# Tracing a minibinder's interface with a hemerythrin-like protein

The target was a hemerythrin-like domain-containing protein from Pseudomonadota.

Target sequence: MQYLDWKSEYKSGLECIDYEHKQLVNTINAVCENLAGKDAVEEVLEQLGLLYEKITTHFALEEKLMQEQQYHLYHGHKAQHAQLLENIRTMMDAYEDGSCDTCNKSLDECLISWFSQHFQTEHGIPIHFSDTSA

Starting binder sequence: NNESEERRRFEIRLIKKRLEALDKLEEWLEEQESEEESEEEKEEREQAIRQVETLKKVLRRRLKRLQ

The predicted pose of the binder on its target:
Amino acid sequence: MQYLDWKSEYKSGLECIDYEHKQLVNTINAVCENLAGKDAVEEVLEQLGLLYEKITTHFALEEKLMQEQQYHLYHGHKAQHAQLLENIRTMMDAYEDGSCDTCNKSLDECLISWFSQHFQTEHGIPIHFSDTSA
Amino acid sequence: NNESEERRRFEIRLIKKRLEALDKLEEWLEEQESEEESEEEKEEREQAIRQVETLKKVLRRRLKRLQ
């Protein structure tokens, strides 16, 4: 079974974001475990839907914090958030349509790849938030 | 039992309220369409609309399962 391991290089450095990222890692791994060996489209869609809801809320928090701090890479991060949500949406559509061959990887490999890249992209963000301009 | 049914009914009410809020958000996003929109602003708005539509689809699916 594939697992997303929390790594120090995933640390953004902002305590509330890092805490939520650890919660997301646990959620992602639980989704992957619940889907292991399951063929039921309804269960896959439910699990991906739960993930989509959690991620949407989490990204809204991150984007609000970045906007409040006038983070200069805000728009780039917002675009990356939108892309990750689009990836999940596309996967849900593929399962619903029975055309889940757009990714040759298993579902857990796709989720792990997308989220490890996301966490790594957010590494070091609070360095800019810790500027004394606040 | 009563605890499980009460939790289910509560969740149904929450989902319906969230769907109402998402309807309003989608309407607001559509109203932001403007001749002055940059291509980037248009892309962001369309992405937000797609995200709202996806959330509504997820919630409607869950609502159907709870019934």

Every structure described here is a computed model of target and binder, and every binding outcome is a prediction from those models, not a measurement.

## The binder's arginines and the target's glutamates

Round 1 changed the binder's Arg18 to His, Glu44 to Pro, Gln47 to Ile and Arg50 to Ala, and was predicted to impair binding severely. Arg18, on binder helix 1, had formed a salt bridge with target Glu53, while Glu44, on helix 2, had hydrogen-bonded to target His75. The variant could not be placed reliably. Lost polar contacts and a helix-breaking proline were both plausible causes.

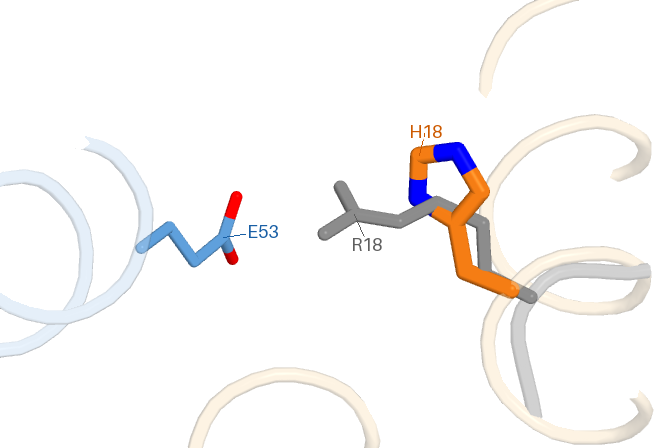
Arg18 to His near target Glu53, overlaid on the earlier pose, with the old side chain gray, the new one orange and the target residue blue. Dashes in these pictures mark polar contacts in a single prediction; the text follows the consensus of the predictions, so the two can differ.

Round 2 combined Arg18 to Lys, Leu55 to Trp, Val58 to Gln and Arg61 to Tyr. It was far inferior by the score and gave no dependable pose. Leu55 had rested against target Tyr52 and Glu53, and Val58 against target Gly49, Glu53 and Met92. Bulky or polar substitutes may fit that patch poorly, but no single replacement could be blamed.

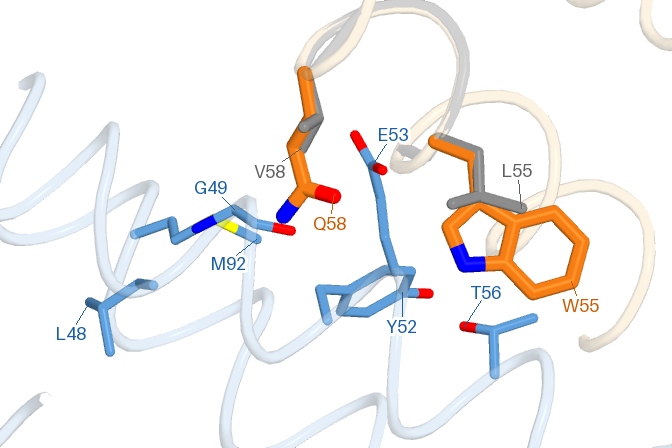
Leu55 to Trp and Val58 to Gln, overlaid on the earlier pose, with target Gly49, Tyr52, Glu53 and Met92.

Round 3 tried Arg61 to Lys, which was predicted to be strongly deleterious. This helix 2 arginine had lain against target Leu45 and paired with target Glu96. The variant's placement was uncertain, but since lysine keeps the positive charge, arginine's reach or broad guanidinium group probably mattered.

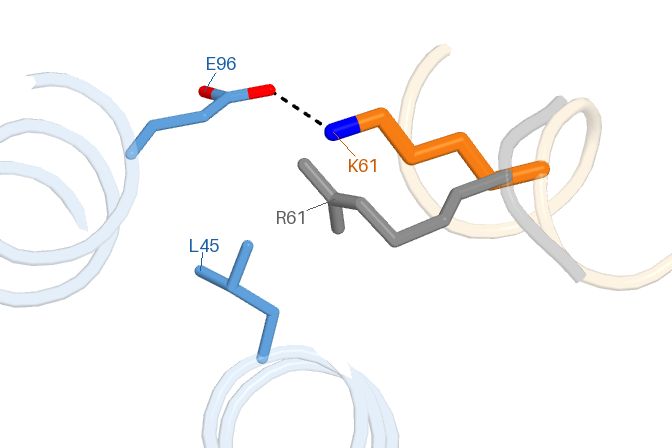
Arg61 to Lys, with target Leu45 and Glu96.

## Helix 2 and the edge at target His75

Round 4 brought Glu40 to Arg, Arg50 to Lys, Leu55 to Val and Val58 to Ala. The set was predicted to be neutral, so the starting design remained the incumbent. Arg40 gained a hydrogen bond to target His75, and Lys50 paired with target Glu86, though close to the like charge of target Arg89. Val55 kept leucine's partners, whereas Ala58 retained only target Gly49. Elsewhere, binder Lys57 lost its salt bridge to target Asp93, and binder Arg65 its hydrogen bond to the backbone of target Glu42. Gains and losses may have cancelled.

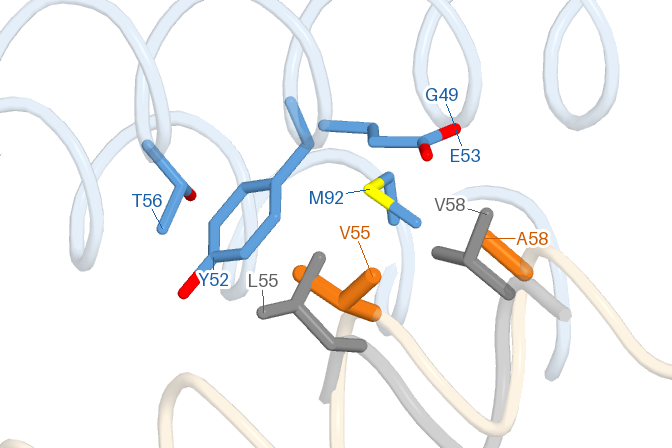
Leu55 to Val and Val58 to Ala, with target Gly49, Tyr52, Glu53 and Met92.

In round 5, Glu40 to Arg alone was predicted to improve binding, and the variant became the incumbent. Glutamate had only grazed target His75, while the longer arginine lay against it and made a hydrogen bond. This suggests that the other replacements in round 4 had together masked a benefit.

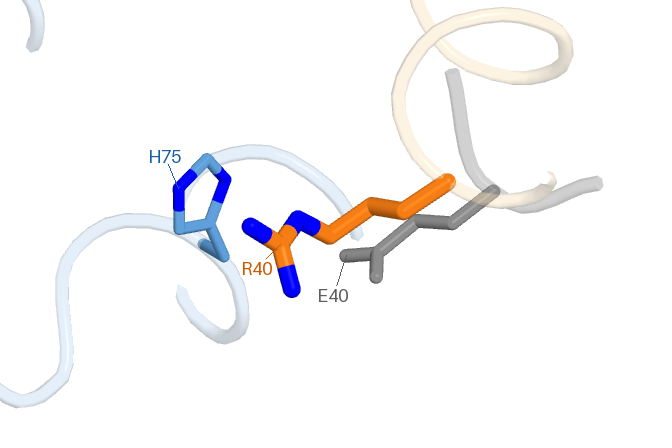
Glu40 to Arg, with target His75.

## Charged positions along both binder helices

Round 6 introduced Arg18 to Phe, Thr54 to Gly, Leu59 to Ser and Arg62 to Lys, and was predicted to destabilize the complex greatly. Thr54 had sat against target Tyr52 and Arg89, and Arg62 had bridged target Glu46 and Glu53. No trustworthy pose emerged. Weaker charge pairing around Glu53, or a helix loosened by glycine, could have contributed.

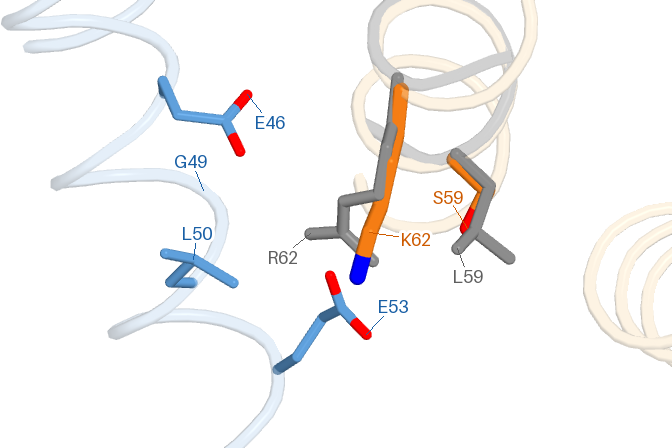
Arg62 to Lys and Leu59 to Ser, overlaid on the earlier pose, with target Glu46, Gly49, Leu50 and Glu53.

Round 7 made Arg18 to Phe, Arg40 to Tyr, Thr54 to Ser and Arg65 to Gln. The result was far inferior by the score, with its position on the target unresolved. Arg65 had only brushed the target in the incumbent, so removing the arginines that engaged target Glu53 and His75 seemed the likelier cost, although the effects could not be separated.

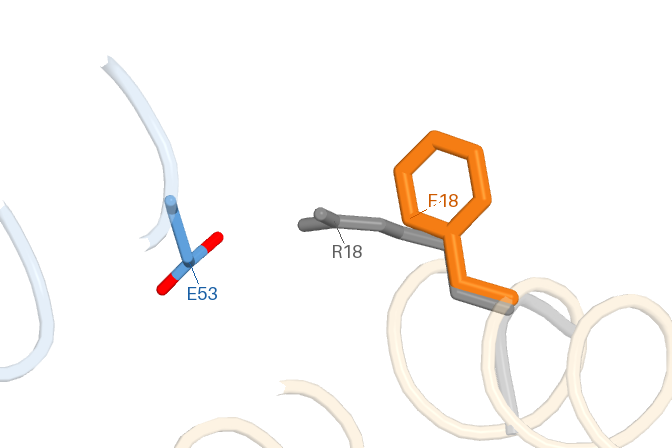
Arg18 to Phe, overlaid on the earlier pose, with target Glu53.

Round 8, Glu44 to Lys, was predicted to impair binding sharply. Glutamate had hydrogen-bonded to target His75 and leaned on target Lys78. A positive charge beside Lys78 might be repelled, but there was no reliable pose to distinguish repulsion from simple loss of the glutamate's contacts.

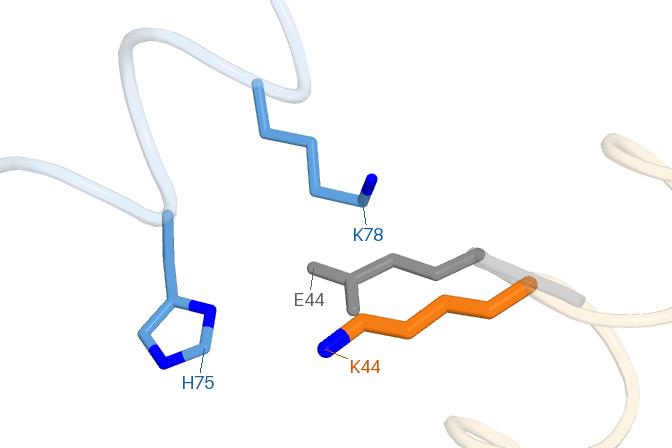
Glu44 to Lys, with target His75 and Lys78.

Round 9 tested Arg61 to Tyr, predicted to be highly deleterious. The ring settled against target Glu42, giving up arginine's contacts with target Leu45 and Glu96. Binder Val58 also lost target Met92, and binder Arg62 its salt bridge to target Glu46, so the disturbance apparently spread along the helix.

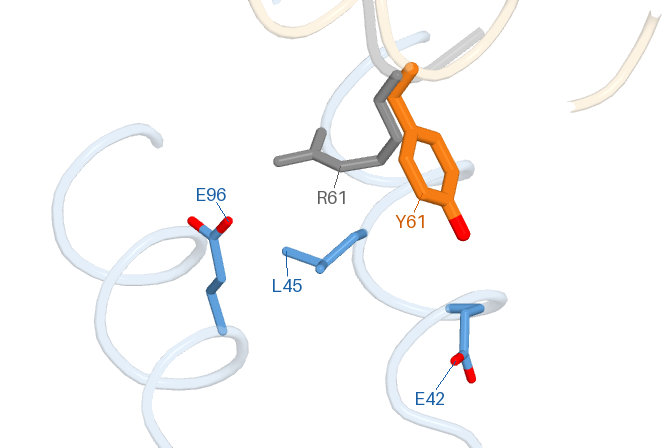
Arg61 to Tyr, with target Glu42, Leu45 and Glu96.

In round 10, Lys57 to Ala was predicted to destabilize the complex markedly. From helix 2, lysine had formed salt bridges with target Asp93 and Glu96. Alanine made no lasting contact, and binder Arg40 lost its hydrogen bond to target His75. Position 57 seemed to need a side chain long enough to reach the target.

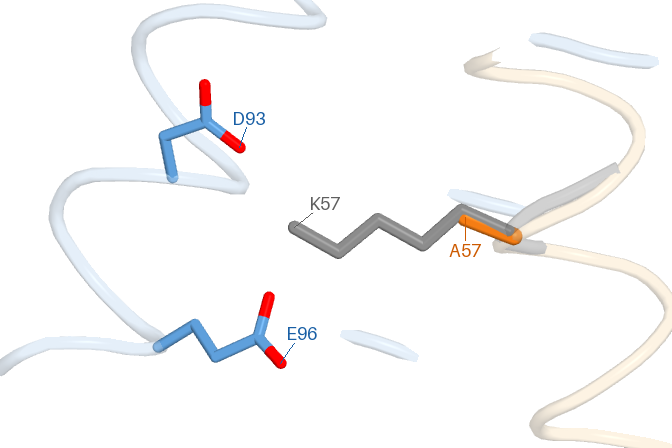
Lys57 to Ala, with target Asp93 and Glu96.

## Around target Gly49 and Glu53

Round 11 changed Val58 to Ile and was predicted to stabilize the complex, so Ile58 joined Arg40 in the incumbent. Isoleucine preserved valine's contacts with target Gly49, Glu53 and Met92 and also reached target Tyr52. Glycine has no side chain, and the extra carbon probably filled the space over Gly49 more completely.

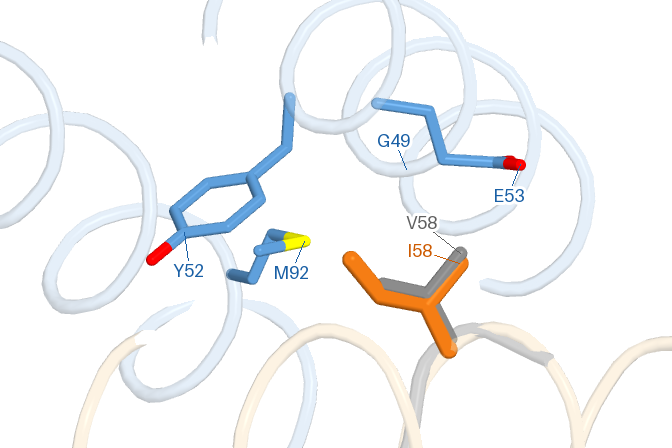
Val58 to Ile, with target Gly49, Tyr52, Glu53 and Met92.

Round 12 combined Arg18 to Lys, Gln47 to Asn, Val52 to Ala and Arg60 to Lys, and was inferior by the score. Lys18 did not hold the salt bridge to target Glu53. Asn47 still met target Ala82, binder positions 52 and 60 had no stable contact before or after, and binder Arg50 newly touched target Arg89. The missing bridge was the most visible possible cause.

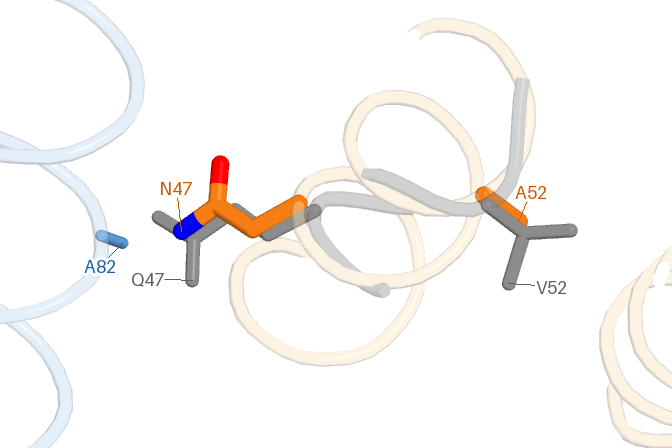
Gln47 to Asn and Val52 to Ala, with target Ala82.

Round 13 isolated Arg18 to Lys, which was predicted to impair binding greatly. This time lysine kept the bridge to target Glu53, although binder Ile58 lost touch with that residue. The contacts did not explain so large a penalty, or why it exceeded that of round 12.

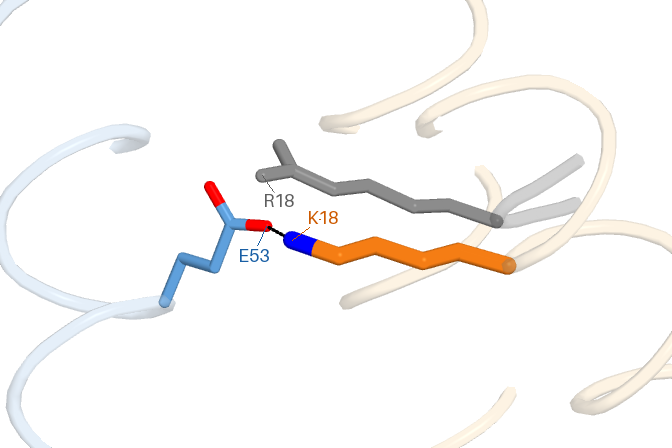
Arg18 to Lys, with target Glu53.

Round 14, Lys17 to Arg, was predicted to leave binding essentially unchanged and was not carried forward. Neither side chain at this helix 1 position engaged the target steadily, which may explain why it tolerated an exchange of basic residues when its neighbor did not.

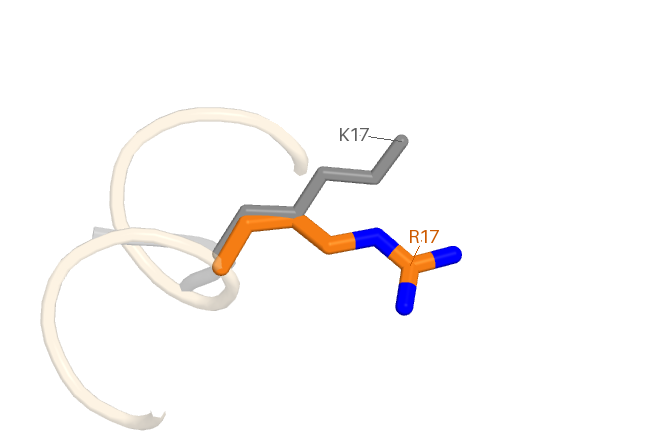
Lys17 to Arg, with no target residue near enough to draw.

## Helix 2 and the target surface from His75 to Glu96

Round 15 introduced Glu20 to Arg, Ala21 to Glu, Ala48 to Gly and Lys57 to Tyr. Together they were predicted to be beneficial, and all four entered the incumbent. Only position 57 contacted the target consistently. Tyrosine gave up lysine's salt bridges, instead lying against target Met92 and Glu96 and hydrogen-bonding to the latter. Binder Thr54 gained a hydrogen bond to target Arg89, and binder Arg61 switched its salt bridge from target Glu96 to Glu42. A ring with a hydroxyl plausibly suits this partly nonpolar, partly acidic surface, but Tyr57 was never tested alone.

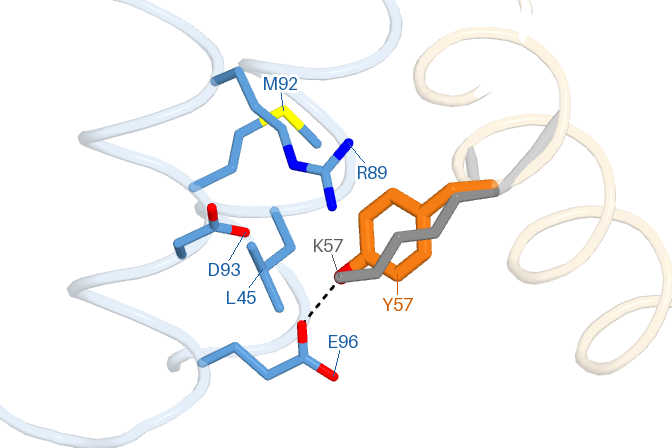
Lys57 to Tyr, with target Leu45, Arg89, Met92, Asp93 and Glu96.

Round 16 tried Arg61 to Pro, which proved far inferior by the score. Arginine's bridge to target Glu42 and its packing against target Leu45 vanished, with nothing in their place. Proline may also have distorted the helix, though the lysine and tyrosine results suggested that losing arginine was costly in itself.

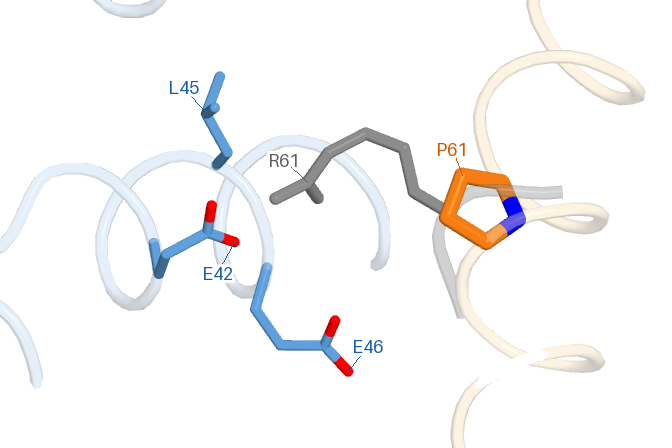
Arg61 to Pro, with target Glu42, Leu45 and Glu46.

In round 17, Thr54 to Asn was predicted to destabilize the complex severely. Asparagine kept threonine's contacts with target Tyr52 and Arg89 and added hydrogen bonds to target Tyr52 and Glu86. However, the binder shifted: its Tyr57 no longer packed against target Met92 and Glu96, nor its Ile58 against target Glu53. The new hydrogen bonds apparently came at the expense of more valuable packing.

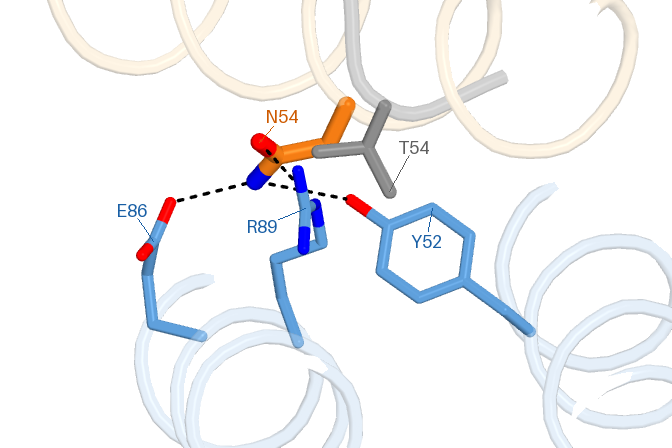
Thr54 to Asn, with target Tyr52, Glu86 and Arg89.

Round 18 changed Glu44 to Ser and was predicted to be strongly deleterious. The short serine lost the hydrogen bond to target His75 and scarcely reached target Lys78. Since lysine had also fared badly, this position probably depended on glutamate's combination of length and negative charge.

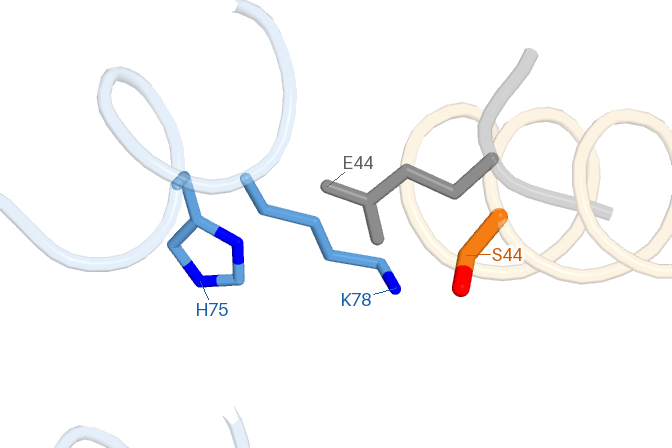
Glu44 to Ser, with target His75 and Lys78.

## The interface as a whole

The best design was the incumbent from round 15, far superior to the start by the score and with a confidently modeled interface. It carried Glu20 to Arg, Ala21 to Glu, Glu40 to Arg, Ala48 to Gly, Lys57 to Tyr and Val58 to Ile.

Final binder sequence: NNESEERRRFEIRLIKKRLRELDKLEEWLEEQESEEESEREKEEREQGIRQVETLKYILRRRLKRLQ

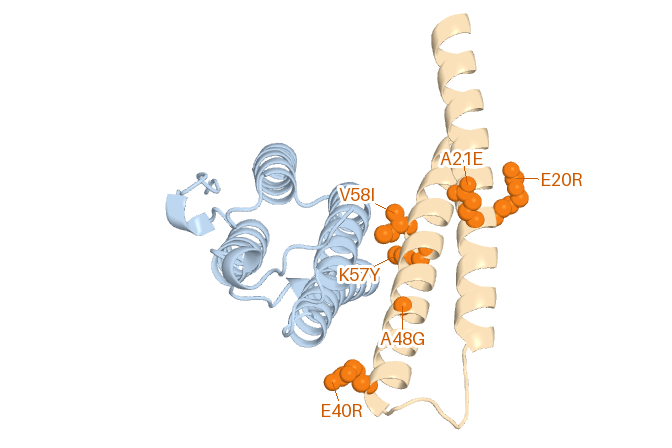
The final complex, with the target pale blue, the binder pale orange and side chains that differ from the start as orange spheres.

The predictions favor a binder whose helix 2 carries most of the interface, with close packing at its center. There they prefer isoleucine at 58 over target Gly49, alongside Leu55, and a compact threonine at 54 against target Tyr52 and Arg89. Position 57 needs enough reach to meet target Glu96, which tyrosine supplied in the best design.

Around that center, the predictions favor long, charged side chains: Arg40 and Glu44 toward target His75, Arg18 toward target Glu53, and Arg61 beside target Glu42 and Leu45. Binder Arg50, Arg62 and Arg65 also paired with target glutamates, though none was tested alone. The changes to avoid, by these predictions, are lysine in place of Arg18 or Arg61, tyrosine or proline at 61, loss of the glutamate at 44, truncation at 57, and extra hydrogen bonds that disturb the central packing.